The target was a PepSY domain-containing protein from Thermaceae, possibly a single domain of a larger protein.

Target sequence: MGLEQALEVAQRYLEQRPEPYKAELKYKRREGWLVWEFRLGGFEVWVDAQNGRVNYLRPRPIPPHARRPHLPFQQALSLARTLVPQVEKLELKPKEGLLIWEVRGGPQEIWLDAQSGRVLRRNP

The binder was a nanobody, whose binding loops are called CDR1, CDR2 and CDR3.

Starting sequence: QVQLQESGGGLVQAGSSLRLACAATGSIDIILRMGWYRQAPGKQRGMVAIIKLLGSTKYADSVKGRFTISRDNAKNTVYLQMNSLKPEDTATYYCHARIQNPVGGGPVLFDYWGQGTQVTVSS

Predicted structure:
Amino acid sequence: MGLEQALEVAQRYLEQRPEPYKAELKYKRREGWLVWEFRLGGFEVWVDAQNGRVNYLRPRPIPPHARRPHLPFQQALSLARTLVPQVEKLELKPKEGLLIWEVRGGPQEIWLDAQSGRVLRRNP
Amino acid sequence: QVQLQESGGGLVQAGSSLRLACAATGSIDIILRMGWYRQAPGKQRGMVAIIKLLGSTKYADSVKGRFTISRDNAKNTVYLQMNSLKPEDTATYYCHARIQNPVGGGPVLFDYWGQGTQVTVSS
């Protein structure tokens, strides 16, 4: 299941709609699960990418960098989709003195300036 | 294995205030929401007020501005402050909680209800 579908599942489970500062498609080796891992609203949530169930919900304090001004997740996701065919990671991070939205899709890794959305780095 | 215990009900005059409390005890992982429902004789049980995990609240239109829901997370307790009570508020008030507890390979949601506490508002 895709990122937005999984996010909807997480938000329905919470019965509230916080925007994430992290979404990542991950294989959890210990559990044997392919999940969408979200960090949102002071929680970490895993949505099973295969069956669409919430497999995990635990408190995760919002880091200081996520409280600084930045483009909302949905706006960053829209930009990321113009750059990679399938977004597998979108995470707000401090990197090299900047606040970025880190994007991963297939072999590509992209840094978006967290305020302007300008592409700062693209690899390859 | 979760128990909800209501307290604070009683008989009061119209215009008075009451404060209900509901404590959740037992095997509690994460409370996704807690709240109050009420049922008068011959009526269906209806939502009064709820508070959700991230702090948002919802109220029935008939109680907005008069009732306030709050919680104490350390005590797994929710409160309903009922001001400007009217005879129409007379009902049995039930605490409800939706709680996540792990079962087998992951979290499962359970709904729990208290036994109810009577609120009677006389003219």
């Amino acid at each position: 299941m895709g990122l937005e579908q999984a996010l909807e599942v997480a938000q329905r489970y919470l019965e509230q709609r916080p925007e994430p500062y992290k979404a990542e498609l991950k294989y959890k080796r210990r559990e044997g699960w392919l999940v969408w891992e979200f960090r949102l609203g002071g929680f970490e949530v895993w949505v099973d990418a295969q069956n669409g169930r919430v497999n995990y919900l635990r408190p995760r304090p919002i880091p200081p960098h996520a409280r600084r001004p930045h483009l909302p997740f949905q706006q960053a996701l829209s930009l990321a989709r113009t750059l990679v065919p399938q977004v597998e990671k979108l995470e707000l991070k401090p990197k090299e003195g900047l606040l970025i939205w880190e994007v991963r899709g297939g072999p590509q890794e992209i840094w978006l300036d967290a305020q302007s959305g300008r592409v700062l780095r693209r690899n390859p | 294995q979760v128990q909800l215990q209501e307290s604070g009900g009683g008989l009061v005059q119209a215009g008075s205030s009451l404060r209900l409390a509901c404590a959740a005890t037992g095997s509690i992982d994460i409370i996704l929401r807690m709240g109050w429902y009420r049922q008068a004789p011959g009526k269906q049980r209806g939502m009064v007020a709820i508070i959700k995990l991230l702090g948002s609240t919802k109220y029935a239109d008939s109680v907005k501005g008069r009732f306030t829901i709050s919680r104490d997370n350390a005590k797994n307790t929710v409160y309903l402050q009922m001001n400007s009570l009217k005879p129409e508020d007379t009902a049995t008030y039930y605490c409800h909680a939706r709680i996540q507890n792990p079962v087998g390979g992951g979290p499962v949601l359970f709904d729990y209800w208290g036994q109810g506490t009577q609120v009677t508002v006389s003219s």

The site took in the target's helical Tyr13 and Leu14, strand residues Trp33, Phe43 and Asn55 through Arg58, and loop residues Glu15, Gln16, Pro18, Gly41, Arg53 and Val54. Numbering runs sequentially along each chain, without an antibody scheme. All structures and binding outcomes here were computer predictions, not measurements. Each mutant was made from, and compared with, the best design so far, called the template.

## Mutant 1

The binder received Ile30 to Val and Leu32 to Pro in CDR1, with Leu54 to Phe and Gly55 to Gln in CDR2. Against the template, predicted binding was far worse.

In the template, Ile30 lay against the target's Leu57 and Leu32 against its Tyr13. The binder's Leu54 nestled among the target's Gln16, Pro18, Gly41 and Phe43, while Gly55 only grazed Gln16. The mutant could not be placed reliably, so its contacts were unknown. Proline restricts a backbone and phenylalanine needs extra room, but no single mutation could be blamed. None was kept.

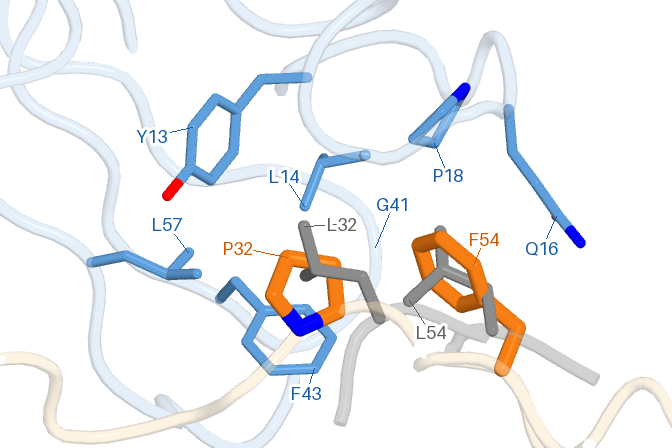
Binder mutations Leu54 to Phe and Leu32 to Pro near the target's Tyr13, Gln16 and Phe43, with old side chains gray, new ones orange and target residues blue. Each close-up shows one of several predicted models, with close polar atoms joined by dashes; the text counts only contacts that most of the models share.

## Mutant 2

Lys52 to Arg, in CDR2, appeared to improve predicted binding.

The lysine had rested against the target's Glu15 and Gln16 and hydrogen-bonded to the Glu15 backbone. Arginine stayed against both but lacked that bond in this model, so the contacts did not explain the gain. Its broad, positively charged tip may simply have suited the acidic neighborhood better. This mutant became the template.

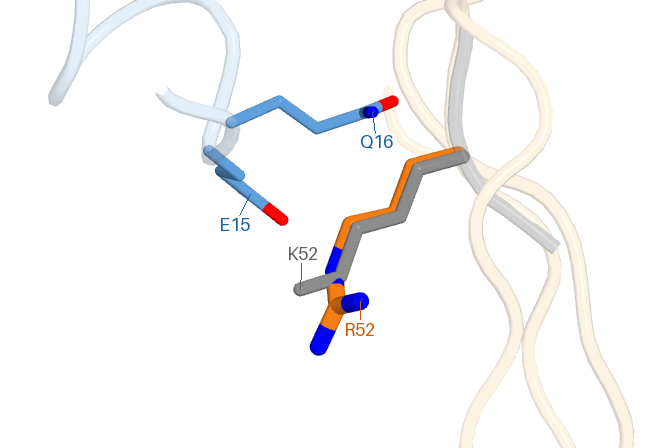
Binder mutation Lys52 to Arg beside the target's Glu15 and Gln16.

## Mutant 3

Swapping Leu109 to Phe in CDR3 left a binder predicted to be about equally good.

Both side chains leaned on the target's Tyr13, and the binder's nearby Pro107 picked up contact with the target's Val54 and Tyr56. Either hydrophobic residue seemed adequate for covering the tyrosine, with no clear reward for a second aromatic ring. Leu109 stayed.

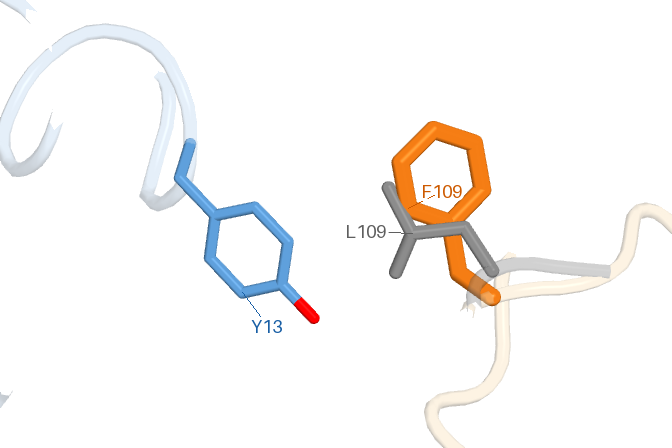
Binder mutation Leu109 to Phe next to the target's Tyr13.

## Mutant 4

When Pro107 to Leu was introduced into CDR3, predicted binding improved.

Proline had met only the target's Asn55, whereas leucine spread across Val54, Asn55 and Tyr56. The longer, more flexible side chain probably fitted this stretch more closely. Reach alone was unlikely to be the explanation, since proline had touched the same residues in mutant 3 without benefit. Leu107 was carried forward.

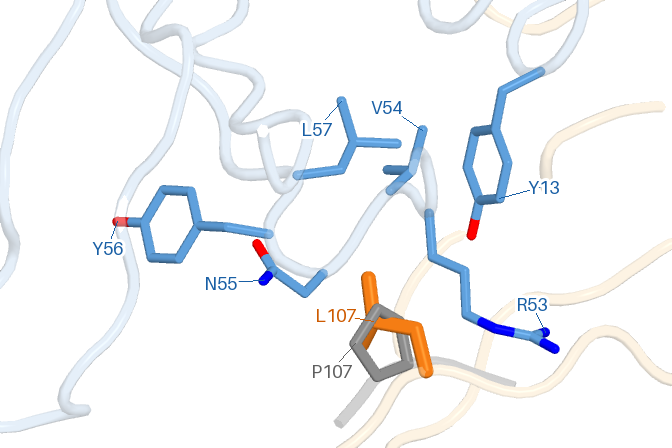
Binder mutation Pro107 to Leu along the target's Val54, Asn55 and Tyr56.

## Mutant 5

Applied together to the template, Lys58 to Asn in CDR2 and Arg98 to Lys, Gly106 to Leu and Val108 to Glu in CDR3 favored predicted binding.

The binder's position 58 made no lasting contact before or after, and Lys98 preserved the arginine's salt bridge to the target's Glu15. Leu106 brushed the target's Trp33, Arg53 and Asn55, where glycine had made no steady contact. Glu108 formed a salt bridge with the target's Arg53, which valine could not do. Backbone hydrogen bonds also appeared from the binder's Gly55 to the target's Gln16 and from Leu107 to the target's Arg53.

The new charge pair was a plausible contributor, but it was never tested alone. All four mutations entered the template, in which the binder's Arg52 also showed a salt bridge and a backbone hydrogen bond to Glu15.

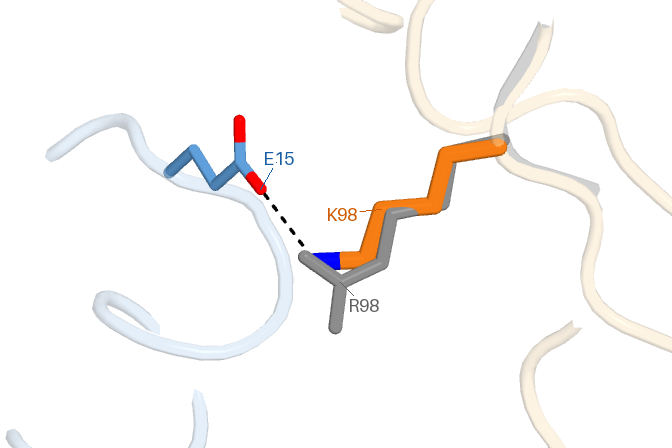
Binder mutation Arg98 to Lys beside the target's Glu15.

## Mutant 6

With Leu54 to Gln in CDR2, the comparison with the template came out far worse for predicted binding.

Leucine had sat among the target's Gln16, Pro18, Gly41 and Phe43, with a backbone hydrogen bond to Gln16. Glutamine retained only the Phe43 contact. The binder's Arg33 and Arg52 also lost packing against the target's Glu15, and Arg52 lost its hydrogen bond there. New contacts from Ile30 to the target's Arg58 and from Lys98 to Glu15 did not compensate. A polar amide probably suited this largely nonpolar recess poorly, unsettling its neighbors as well. Leu54 was retained.

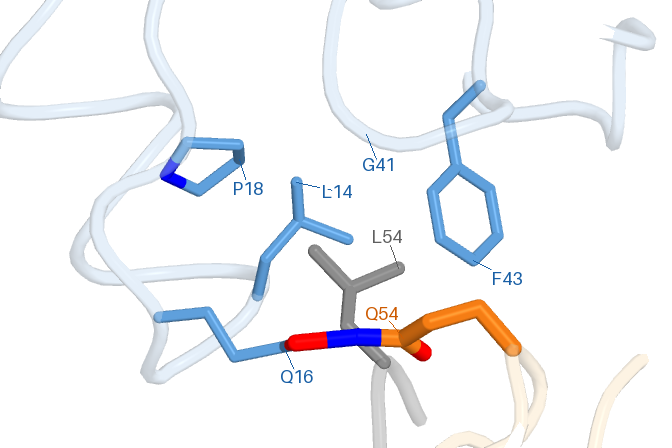
Binder mutation Leu54 to Gln among the target's Gln16, Pro18, Gly41 and Phe43.

## Mutant 7

Leu53 to Ile and Ser56 to Gln in CDR2, with Leu106 to Trp and Leu107 to Trp in CDR3, appeared to impair predicted binding severely.

In the template, Leu53 touched the target's Phe43, Ser56 hydrogen-bonded to its Gln16, Leu106 made glancing contacts, and Leu107 lay along its Val54 to Tyr56. No dependable arrangement emerged for the mutant. Adjacent tryptophans may have crowded CDR3, though the CDR2 mutations could also have been responsible. The template was unchanged.

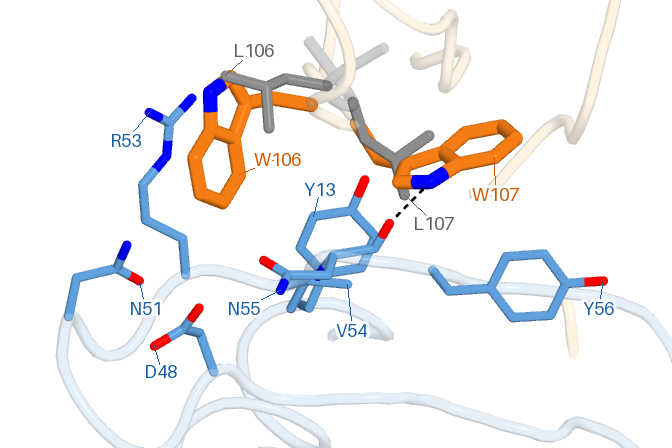
Binder mutations Leu107 to Trp and Leu106 to Trp near the target's Arg53, Val54, Asn55 and Tyr56.

## Mutant 8

Swapping Arg33 to Asn in CDR1, Leu53 to His and Leu54 to Tyr in CDR2, and Leu107 to Asn in CDR3 left a far weaker predicted binder.

These mutations removed the charge that Arg33 had paired with the target's Glu15, and put more polar groups in place of leucines that had met its Phe43 and its Val54 to Tyr56 stretch. Any of these could have mattered. The modelled complex was too uncertain to read, and the set was dropped.

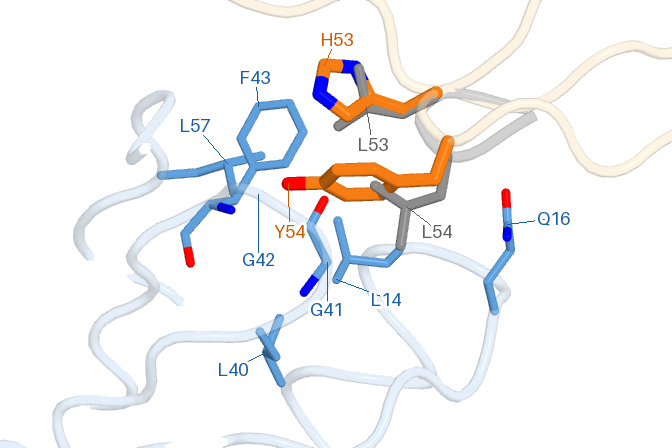
Binder mutations Leu54 to Tyr and Leu53 to His, laid onto the template's pose near the target's Gln16, Gly41 and Phe43.

## Mutant 9

When Ile30 to Gln was introduced into CDR1, predicted binding weakened sharply.

Isoleucine had made a hydrophobic contact with the target's Leu57. With glutamine, the binder had no trustworthy position on the target. Because this mutation stood alone, it marked position 30 as sensitive, probably because an amide pressed against leucine gives up water without gaining a hydrogen-bond partner. Ile30 stayed.

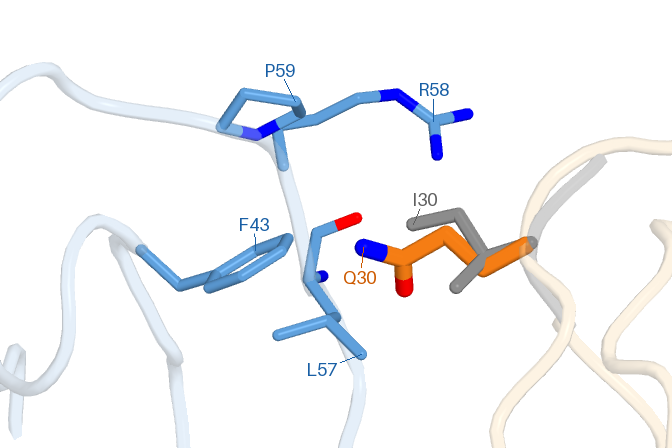
Binder mutation Ile30 to Gln, laid onto the template's pose near the target's Phe43, Leu57 and Arg58.

## Mutant 10

Applied to the template, Leu53 to Trp in CDR2 strongly disfavored predicted binding.

Leucine had rested on the target's Phe43, and the tryptophan mutant gave no convincing complex. Both residues are hydrophobic, so size or shape was the likelier problem: the rigid double ring may not have fitted beside the phenylalanine. The mutation was discarded.

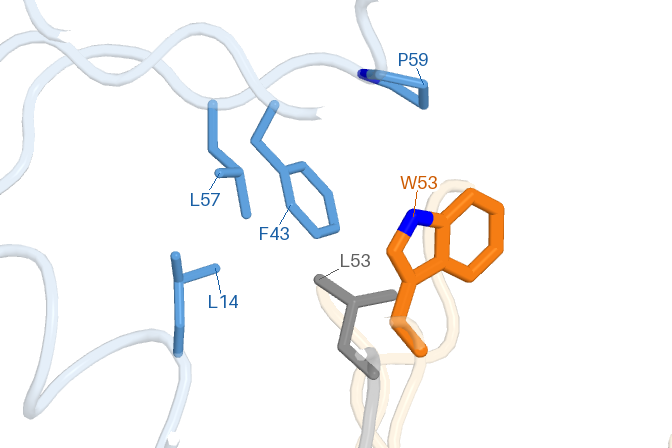
Binder mutation Leu53 to Trp near the target's Leu14, Phe43 and Leu57.

## Mutant 11

Asp29 to Gln and Leu32 to Glu in CDR1 were combined with Arg52 to Ser and Ser56 to Ala in CDR2. Relative to the template, predicted binding was much worse.

The mutant lacked the charges that had linked Asp29 to the target's Arg58 and Arg52 to its Glu15, and the hydroxyl that Ser56 had offered its Gln16. It also carried an acid where Leu32 had covered the target's Tyr13. Its placement was unresolved and the effects could not be separated. Nothing was carried forward.

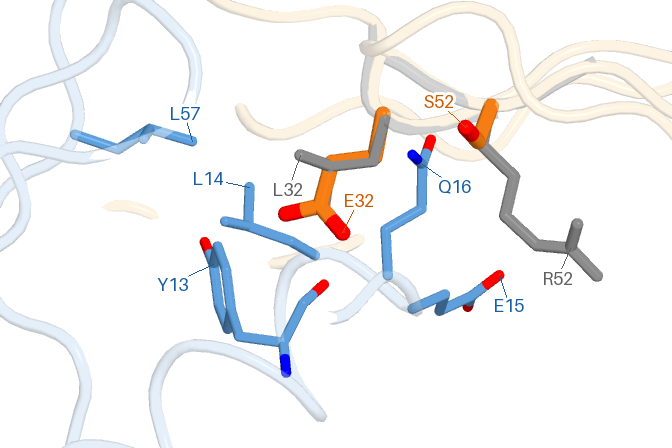
Binder mutations Arg52 to Ser and Leu32 to Glu, laid onto the template's pose near the target's Tyr13, Glu15 and Gln16.

## Mutant 12

Leu53 to Val, in CDR2, appeared to have little effect on predicted binding.

Valine kept the contact with the target's Phe43. The binder's Leu54 gained contact with the target's Leu14, while Arg52 lost its hydrogen bond to the Glu15 backbone and its packing against Gln16. Set beside the tryptophan result, this suggested that position 53 tolerated a smaller hydrophobic residue more readily than a much larger one. The template kept leucine.

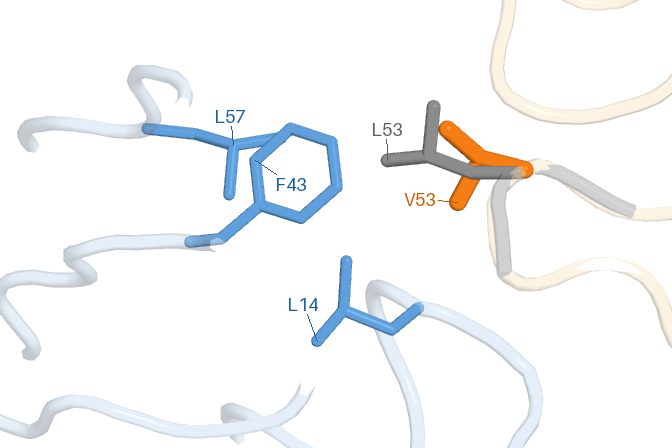
Binder mutation Leu53 to Val near the target's Leu14, Phe43 and Leu57.

## Mutant 13

Swapping Leu106 to Lys in CDR3 left predicted binding about as strong as before.

Leucine had skimmed the target's Trp33, Arg53 and Asn55, and lysine skimmed only Arg53. Tolerance of a positive charge even near an arginine suggested an exposed position at the rim of the interface. Leu106 remained.

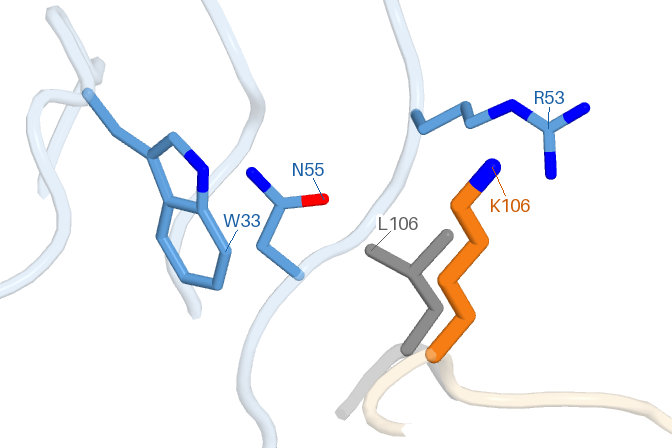
Binder mutation Leu106 to Lys near the target's Trp33, Arg53 and Asn55.

## Mutant 14

When Arg33 to Asn was introduced into CDR1 on its own, predicted binding weakened.

Arginine had both lain against the target's Glu15 and formed a salt bridge with it. Asparagine offered only a hydrogen bond, apparently an incomplete substitute for a long, charged side chain. The loss was milder than in mutant 8, implying that the other mutations there had added to the damage. Arg33 was kept.

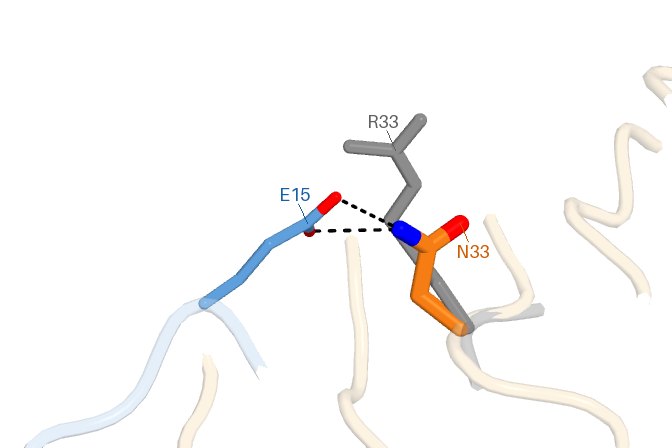
Binder mutation Arg33 to Asn beside the target's Glu15.

## Mutant 15

Applied to the template, Lys98 to His in CDR3 was roughly neutral for predicted binding.

Lysine's salt bridge with the target's Glu15 gave way to a faint contact from histidine, which is usually uncharged at neutral pH. With the binder's Arg33 and Arg52 already serving that glutamate, another positive charge may have been dispensable. Lys98 stayed.

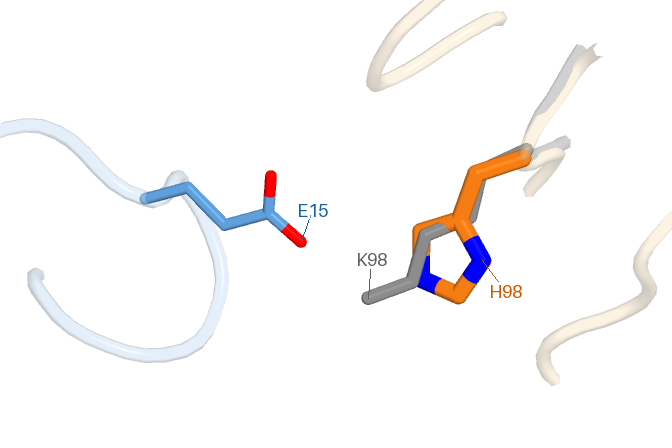
Binder mutation Lys98 to His beside the target's Glu15.

## Mutant 16

Gly105 to Leu, in CDR3, came out about equivalent to the template in predicted binding.

Glycine and leucine each made only marginal contact with the target's Trp33. The added hydrophobic surface apparently found little to bury itself against, and the mutation was not adopted.

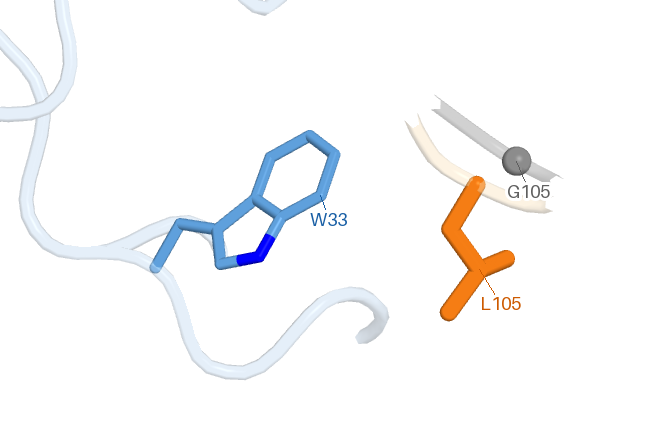
Binder mutation Gly105 to Leu near the target's Trp33.

## What the predictions favored

The best design was mutant 5, carrying Lys52 to Arg, Lys58 to Asn, Arg98 to Lys, Gly106 to Leu, Pro107 to Leu and Val108 to Glu. Its interface was modelled with confidence, and its predicted binding was far better than that of the starting nanobody.

Final sequence: QVQLQESGGGLVQAGSSLRLACAATGSIDIILRMGWYRQAPGKQRGMVAIIRLLGSTNYADSVKGRFTISRDNAKNTVYLQMNSLKPEDTATYYCHAKIQNPVGGLLELFDYWGQGTQVTVSS

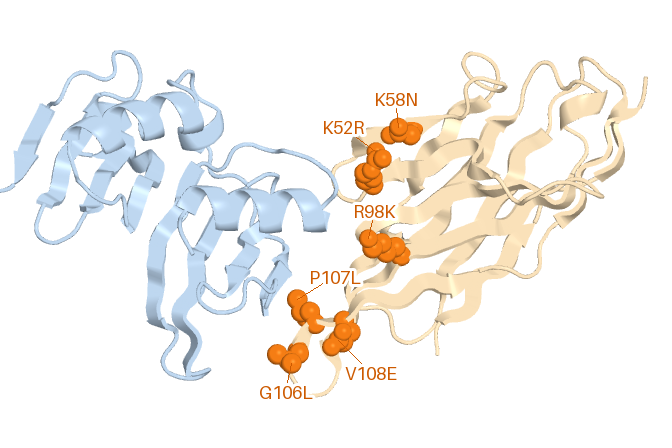
The final complex, with the target pale blue, the binder pale orange and side chains that differ from the start as orange spheres.

The predictions favored moderately sized hydrophobic residues on the binder: isoleucine at 30 against the target's Leu57, leucine or valine at 53 against Phe43, leucine at 54 between Gln16 and Phe43, and leucine at 107 along Val54 to Tyr56. The target's Tyr13 accepted leucine or phenylalanine at binder position 109.

Around the target's Glu15, they favored arginine at binder positions 33 and 52, while 98 was more forgiving. The binder's Asp29 and Glu108 paired with the target's Arg58 and Arg53, and Ser56 hydrogen-bonded to Gln16, although none was tested alone. Binder positions 105 and 106 offered little leverage. The clearest things to avoid were glutamine at binder positions 30 or 54, tryptophan's bulk at 53 and, less severely, trading Arg33 for a short, neutral side chain.